# A helical minibinder on the surface of a carrier domain protein

The surface covered by the binder was a largely hydrophobic patch, formed by methionine, valine, leucine and other side chains from several helices and their connecting loops, with a serine, an asparagine and exposed backbone groups available for hydrogen bonding. It belonged to a carrier domain-containing protein from Ktedonobacterales, and the sequence used may represent one domain of that protein.

Target sequence: MLHRDEIIKRLQIYVEQQVLDGRSHGVDEDTPLLEWGIINSMEMVRLLAFLREQFQVDIPPDKMVAAHFANLASIADLVLKTASEQRV

Starting minibinder, 94 residues: SVKAIIRIIKILNPEEGVKELKKELKKASDEEIIDFELILAYFYNSLDEMMKYGIISEEEAKRLKKRAIELLEEIDKILEERRRKRREKRKKKK

Co-folded model of the target and the binder:
Amino acid sequence: MLHRDEIIKRLQIYVEQQVLDGRSHGVDEDTPLLEWGIINSMEMVRLLAFLREQFQVDIPPDKMVAAHFANLASIADLVLKTASEQRV
Amino acid sequence: SVKAIIRIIKILNPEEGVKELKKELKKASDEEIIDFELILAYFYNSLDEMMKYGIISEEEAKRLKKRAIELLEEIDKILEERRRKRREKRKKKK
């Protein structure tokens, strides 16, 4: 079982390397990914695939809301909650 | 959900009128637009699986992917223009 801090760390690496091409320093767990446009259309498509591949979670469509994807912390919480629901 | 998927299929149908959707998006909040963008991204990612289970043909999957990308790009333009205007407003107050 992955801990929240480890999930945040993996998400941070993904965003910095795959979305920002290493251009950004200081993306942290509270950086507003959606508000600032860091994660948009095709990045959302790729992010959802990354979550399935890395964490074995399929985020259901009723959880597709901005609040869940606002920053790394909220995405990590979403991953943990979804993973616990899928293990039952 | 099935309801969300049915709504997306209706929106991507040329006869349903992308014009009506764009009218609604221009009135919506950023959060509402982002919610819809997330559902559309989910839908895009599901098309290969739908094809695998025979729900749609390979040709339908290709067509729906193209239409989904076009709509996602239009949504990006709306949100980025709103961000640009906010940044310009903040610069004028400095």

Every structure and binding effect described here was predicted by computation, and none was measured.

The binder's third helix supplied most of the starting interface. Its I34, L38, I39, A41 and Y42 lay against hydrophobic target residues, with L38 reaching the target's M44, M64, V65 and F69. From the fourth helix, D76 hydrogen-bonded to target S41, and R83 to the backbone of target L34 and E35. In each round a script introduced mutations into the best design so far, termed the reference, and the variant was compared with it. All mutations refer to the binder.

## The fourth helix and the backbone contact at position 35

In round 1, interaction with the target was predicted to be essentially unaffected under the I69P variant, and the starting design remained the reference. Binder I69, in the fourth helix, had only grazed target M42. Proline packed against that methionine, while binder N45 lost its packing on target V45. Proline usually strains a helix, so the closer contact may have been offset by other costs.

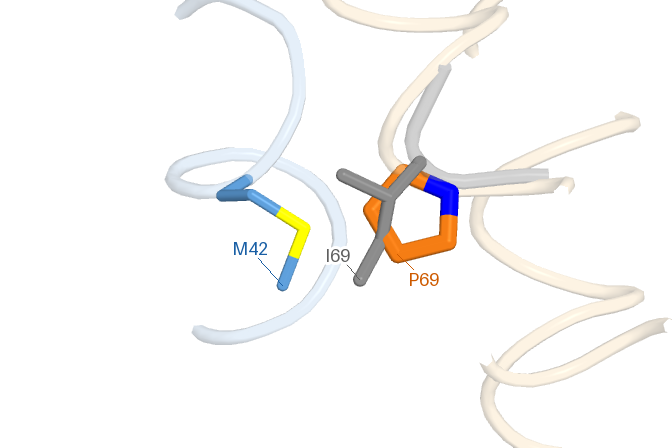
I69P beside target M42, with the old side chain in gray, the new one in orange and the target's residues in blue. Throughout, dashed lines are the polar contacts of just the one model drawn; the text counts only contacts that most of the models share.

Where L72G was made, in round 2, the binder's predicted affinity climbed, and the variant became the reference. The leucine had rested on target S41, which glycine scarcely reached, and binder N45 again lost its packing on target V45. These losses did not explain the gain. Removing a bulky side chain may have relieved crowding around the serine.

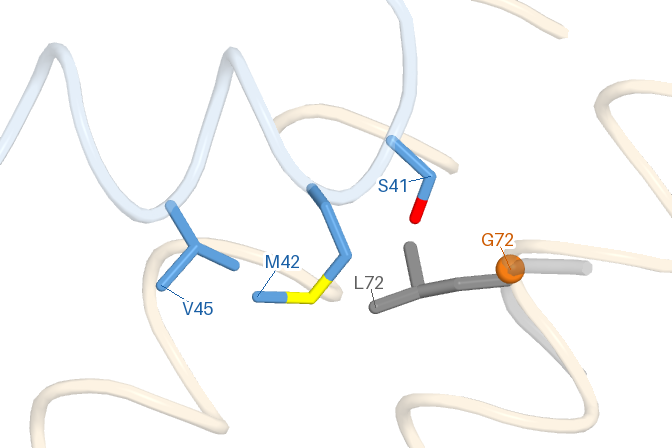
L72G with target S41, M42 and V45.

The D35N variant of round 3 was expected to leave the binder about as able to bind the target, and it was not retained. Aspartate and asparagine both packed against target V65 and hydrogen-bonded to the backbone of target A66. A neutral amide can make such a bond much as a carboxylate can, which suggested that the charge mattered little.

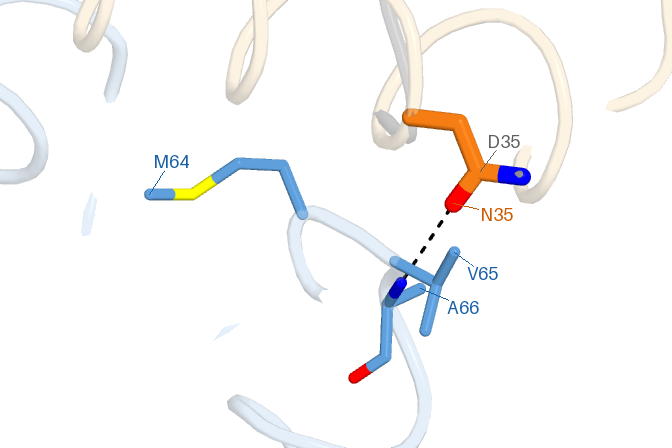
D35N with target M64, V65 and A66.

In round 4, the K91P variant was predicted to bind about equally well, leaving the reference unchanged. Position 91 lay near the end of the fourth helix, where neither residue kept up a contact with the target. Any fraying caused by proline was probably too remote to disturb the interface.

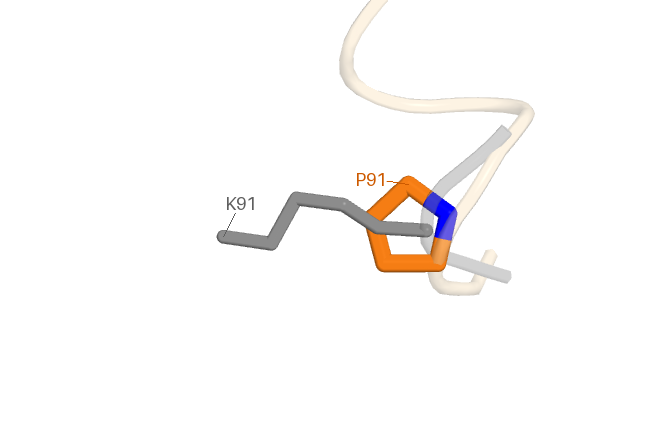
K91P, with no target residue near enough to be drawn.

## The face opposite target S41, M44 and V45

For modelled binding to the target, E37I was inconsequential in round 5 and was set aside. Binder E37, in the third helix, had packed against target S41 and M44. Isoleucine kept only the serine contact, while binder Y44 gained packing on target M42, possibly an even exchange.

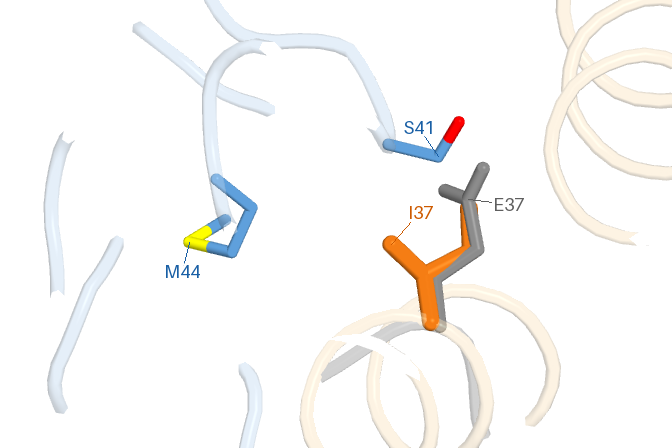
E37I with target S41 and M44.

Under the E37S variant of round 6, the computed interaction was about the same, and the reference stood. Serine retained the contact with target M44 and gave up the one with S41. Since a branched hydrophobic residue and a small polar one had each replaced glutamate at no clear cost, neither its charge nor its length appeared essential.

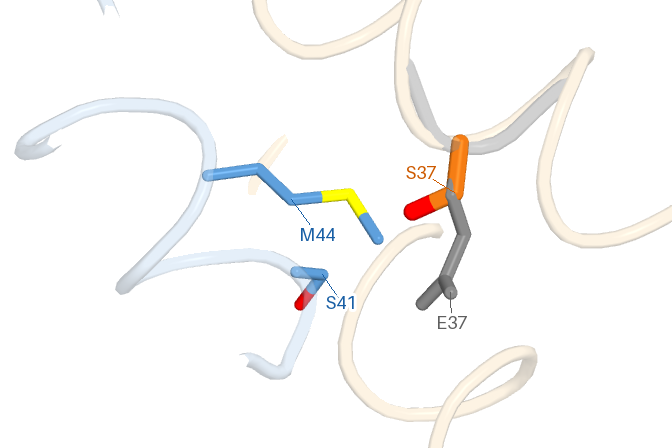
E37S with target S41 and M44.

Where S1P, E37L, Y44F and G72K were made together, in round 7, predicted affinity fell steeply, and the variant was discarded. In the reference, binder S1 had brushed target P61 and D62, binder E37 had met target S41 and M44, and binder Y44 had lain on target V45. The variant could not be placed reliably on the target, so its contacts were unknown. Lysine may have crowded target S41, which glycine had hardly touched, but no mutation could be singled out.

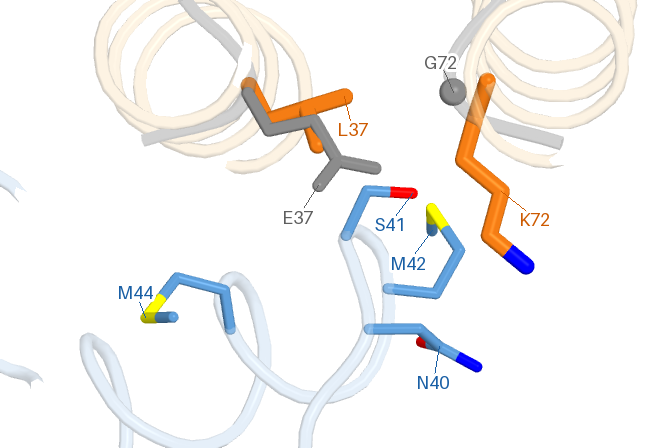
E37L and G72K with target N40, S41, M42 and M44.

Round 8 combined A41F, Y44W, I69M and G72Y, which were expected to leave the binder far less able to bind and were not kept. Binder A41 had sat against target M44 and V45, with binder Y44 also on that valine, while binder I69 and G72 had skimmed target M42 and S41, respectively. No dependable arrangement of the new complex emerged. Adding so much aromatic bulk opposite one short stretch of target helix plausibly prevented a close approach.

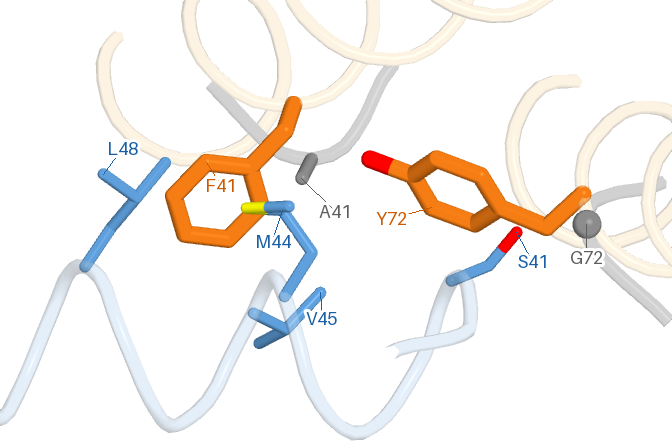
A41F and G72Y with target S41, M44, V45 and L48.

The round 9 variant, carrying E31D, I39F, A41I and G72A, was predicted to bind worse and was dropped. Binder positions 31 and 72 stayed in marginal contact with target A66 and S41, respectively. Binder I39 had packed against target P61 and M64, whereas phenylalanine merely grazed the proline. Isoleucine at position 41 reached target S41 as well as M44 and V45, but binder E37 lost target M44, and binder N45 lost its hydrogen bond to the backbone of target V45. The third helix seemed less well seated.

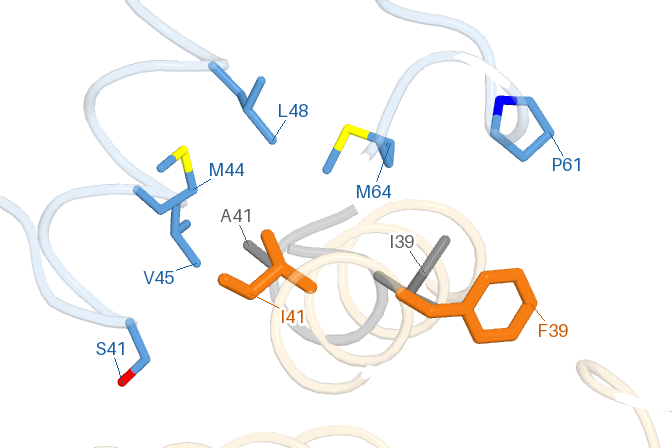
A41I and I39F with target S41, M44, V45, L48, P61 and M64.

In round 10, A41I alone was harmful to predicted binding, and the alanine was kept. Isoleucine again added target S41 to the alanine's contacts with M44 and V45. Elsewhere, binder E37 lost target M44, and binder I39 lost target P61 and M64. The β-branched side chain probably acted as a wedge, gaining a local contact while holding its neighbours away, and it could have accounted for much of the loss in round 9.

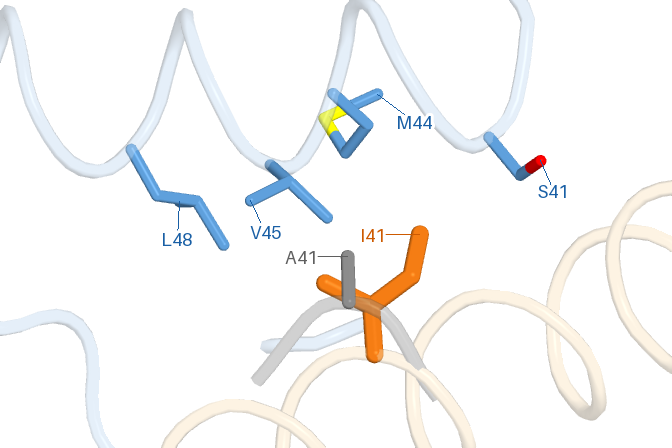
A41I with target S41, M44, V45 and L48.

## The polar margins

Under the round 11 combination of E37R, Y44L, N45D and R83F, interaction was predicted to be strongly disfavoured, and the reference was retained. Binder R37 exchanged the glutamate's contact with target M44 for one with N40, kept S41, and hydrogen-bonded to the backbone of the target's I39. Binder L44 lay on target V45 as tyrosine had. Binder D45 gave up the backbone bond to that valine for packing on target L48 and a salt bridge with target R52, and binder I5 gained a contact with target P61.

Phenylalanine at position 83 rested on target E35 and G37, losing the arginine's packing on target W36 and its bonds to the backbone of L34 and E35. The lost backbone hydrogen bonds may have outweighed the new contacts, although the effects of the four mutations were not separated.

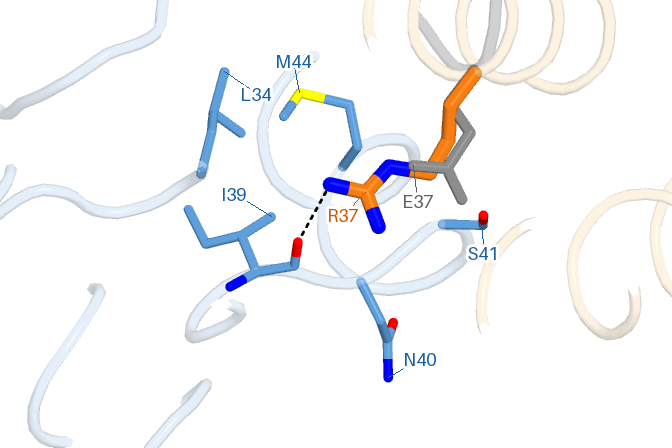
E37R with target L34, I39, N40, S41 and M44.

Where E31Y, D35A, N45F and D76E were made, in round 12, computed affinity dropped sharply, and none was carried forward. Binder E31 had been only at the fringe of target A66, but binder D35, N45 and D76 had hydrogen-bonded to the target backbone at A66, V45 and S41, respectively. The variant's position was too uncertain for contacts to be assigned. Alanine and phenylalanine side chains cannot form such bonds, and glutamate holds its carboxylate farther out than aspartate, so several anchors may have been disturbed at once.

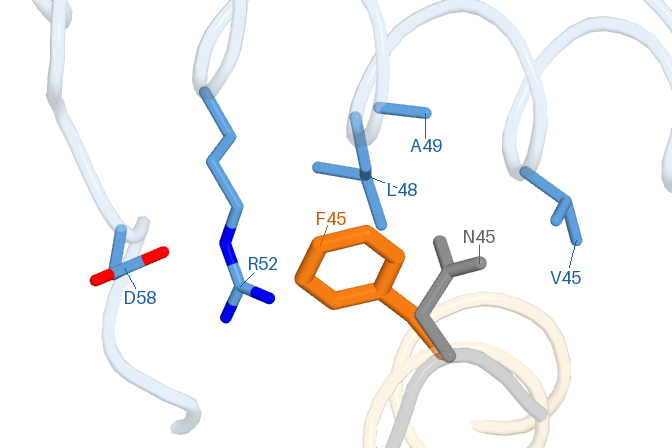
N45F with target V45, L48, A49, R52 and D58.

## The hydrophobic patch around target M64

The round 13 mutations, L38Y, I39A, A41R and I69V, were expected to leave the binder much less able to bind, and they were rejected. Binder L38 had nestled among target M44, M64, V65 and F69, flanked by binder I39 on target P61 and M64 and by binder A41 on target M44 and V45. Binder I69 had scarcely met target M42. With no trustworthy model of the new complex, the cause remained uncertain, though a larger, hydroxyl-bearing ring and a long, charged side chain both seemed ill suited to this closely packed nonpolar surface.

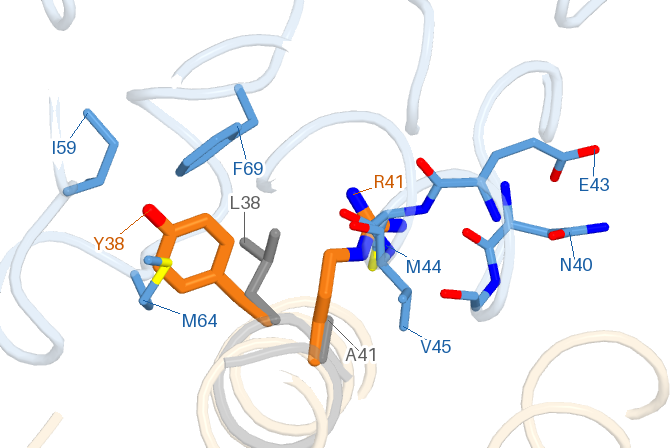
L38Y and A41R, with the variant laid onto the earlier design's pose, beside target N40, S41, E43, M44, V45, I59, M64 and F69.

In round 14, the variant with V2M, L21A, I34M and I39K was predicted to bind better, and all four mutations passed into the new reference. Binder positions 2 and 21 had no persistent target contact before or after. Methionine at position 34 packed against target L34 and A66, as isoleucine had, while lysine at position 39 replaced packing on target P61 and M64 with a hydrogen bond to the M64 backbone. That bond, or a better fit by the flexible methionine, could have contributed, but neither was tested alone.

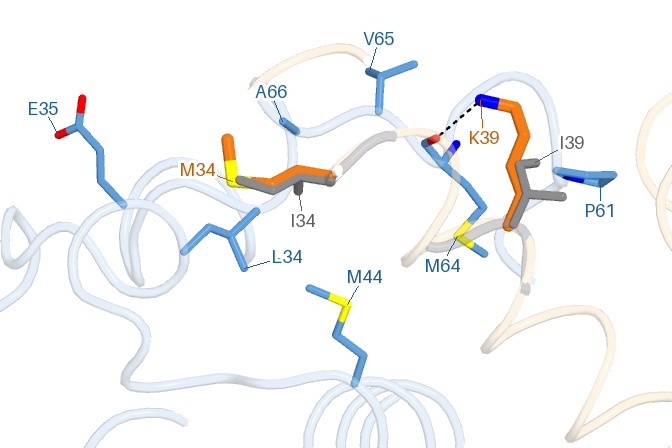
I34M and I39K with target L34, E35, M44, P61, M64, V65 and A66.

For predicted binding, the round 15 set of S1N, Y42K, R83A and R86Y was very harmful, and it was not adopted. Asparagine at position 1 packed against target P61, which serine had only brushed. Binder K42 kept the tyrosine's contacts with target P61 and M64, adding a salt bridge to target D58 and a hydrogen bond to the backbone of target I59. However, binder A83 lost the arginine's hold on target L34, E35 and W36, and binder Y86 lost a faint contact with target E35. As in round 11, a large loss accompanied the removal of R83, which implicated the arginine without isolating it.

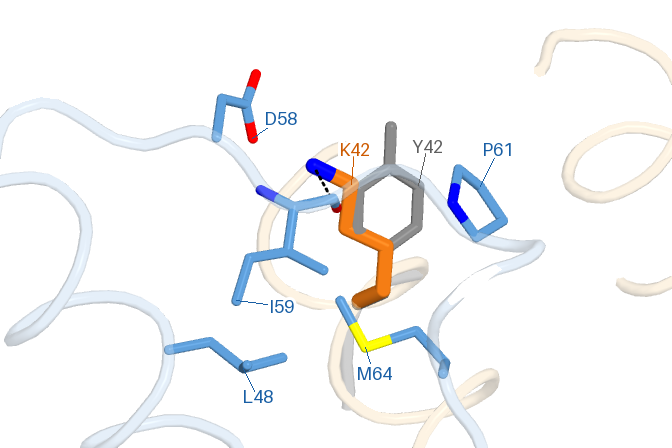
Y42K with target L48, D58, I59, P61 and M64.

## Along the third helix

Under D35N, tried again on the new reference in round 16, the modelled interaction was essentially unaffected, and aspartate stayed. Both residues packed against target V65 and bonded to the backbone of target A66. The agreement with round 3 supported the inference that this contact did not need a negative charge.

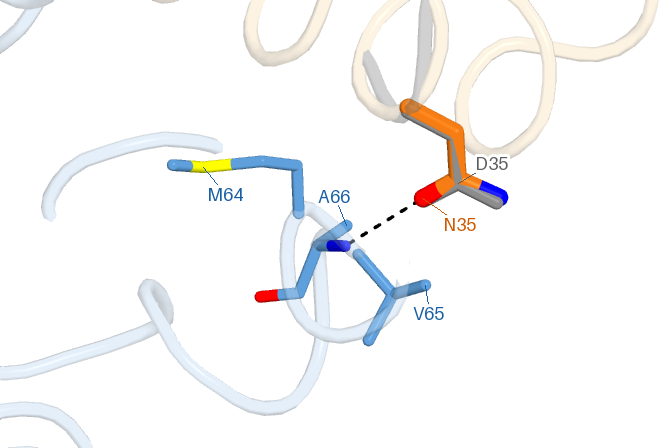
D35N beside target M64, V65 and A66.

Where L40I was made, in round 17, predicted affinity was preserved, and the reference did not change. Although position 40 lay between two interface residues, neither leucine nor isoleucine engaged the target steadily. Successive side chains in a helix point in different directions, which probably explained why β-branching was tolerated here but not at position 41.

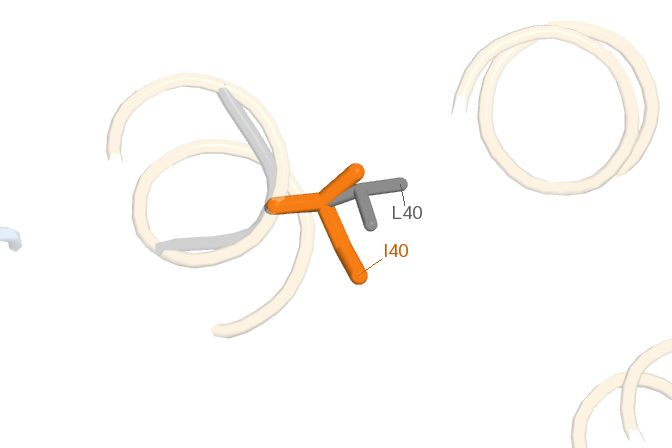
L40I, with no target residue close enough to be shown.

The M50L variant of round 18 was expected to leave the binder just about as able to bind, and it was not taken up. Neither side chain made a lasting contact with the target, and exchanging hydrophobic residues of similar size presumably left the helix much as it was.

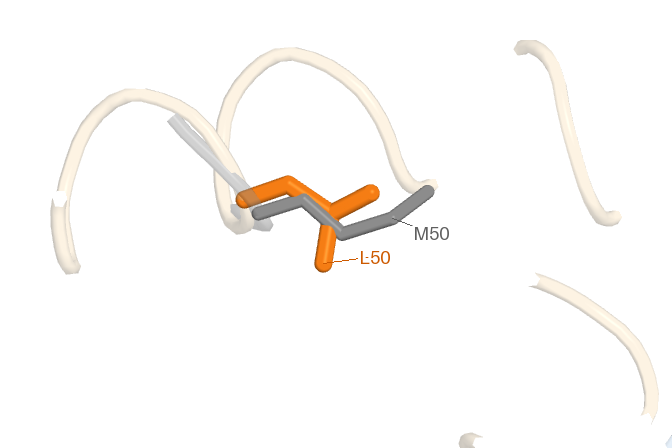
M50L, with no target residue within drawing distance.

In round 19, the Y44F variant was predicted to bind about equally well, so tyrosine remained. Both rings packed against target V45, suggesting that the hydroxyl contributed little. Although tested on a later reference, this also made Y44F an unlikely sole cause of the loss in round 7.

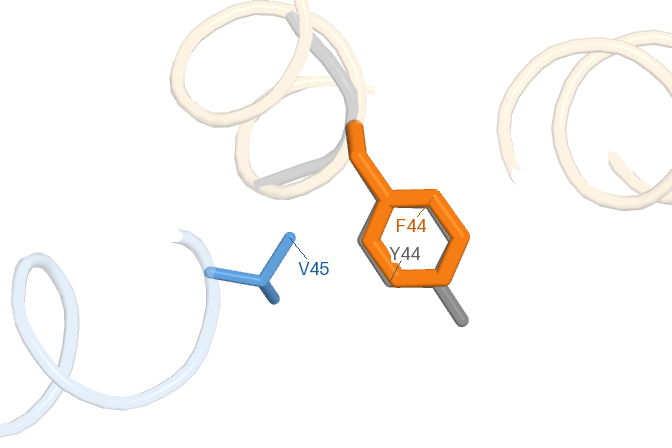
Y44F with target V45.

## The interface as a whole

The best design was the reference established in round 14, which differed from the start by V2M, L21A, I34M, I39K and L72G. It was predicted to bind far better than the starting design, and its interface was modelled with confidence.

Final sequence: SMKAIIRIIKILNPEEGVKEAKKELKKASDEEIMDFELKLAYFYNSLDEMMKYGIISEEEAKRLKKRAIELGEEIDKILEERRRKRREKRKKKK

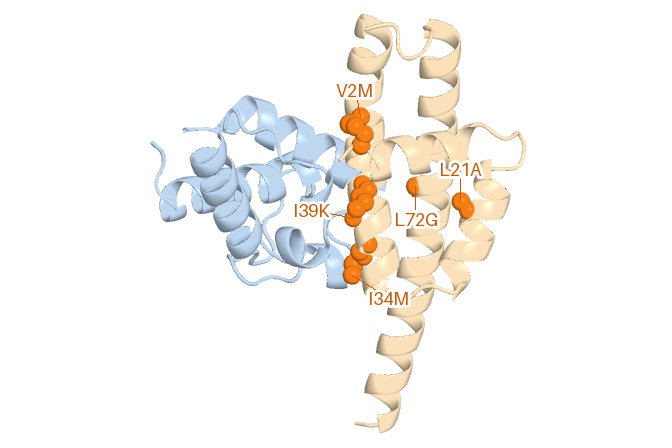
The whole final complex, with the target in pale blue, the binder in pale orange and the side chains that differ from the start as orange spheres.

The predictions favoured a binder whose third helix presented a closely fitting nonpolar face: M34 on target L34 and A66, L38 among target M44, M64, V65 and F69, and Y42 on target P61 and M64. None of these three positions was varied alone. The clearest preferences were for small residues opposite target S41 to V45, with alanine favoured over isoleucine at binder position 41 and glycine over leucine at position 72. Position 44 accepted tyrosine or phenylalanine, and position 37 accepted glutamate, isoleucine or serine.

Around that face, the favoured design used side chains able to hydrogen-bond to the target's backbone: aspartate or asparagine at position 35, together with K39, N45, D76 and R83, although the evidence for those four came from combined mutations. The predictions argued against adding bulk at positions 41 and 72, and against giving up backbone hydrogen bonds, particularly those of R83, even where new salt bridges formed elsewhere.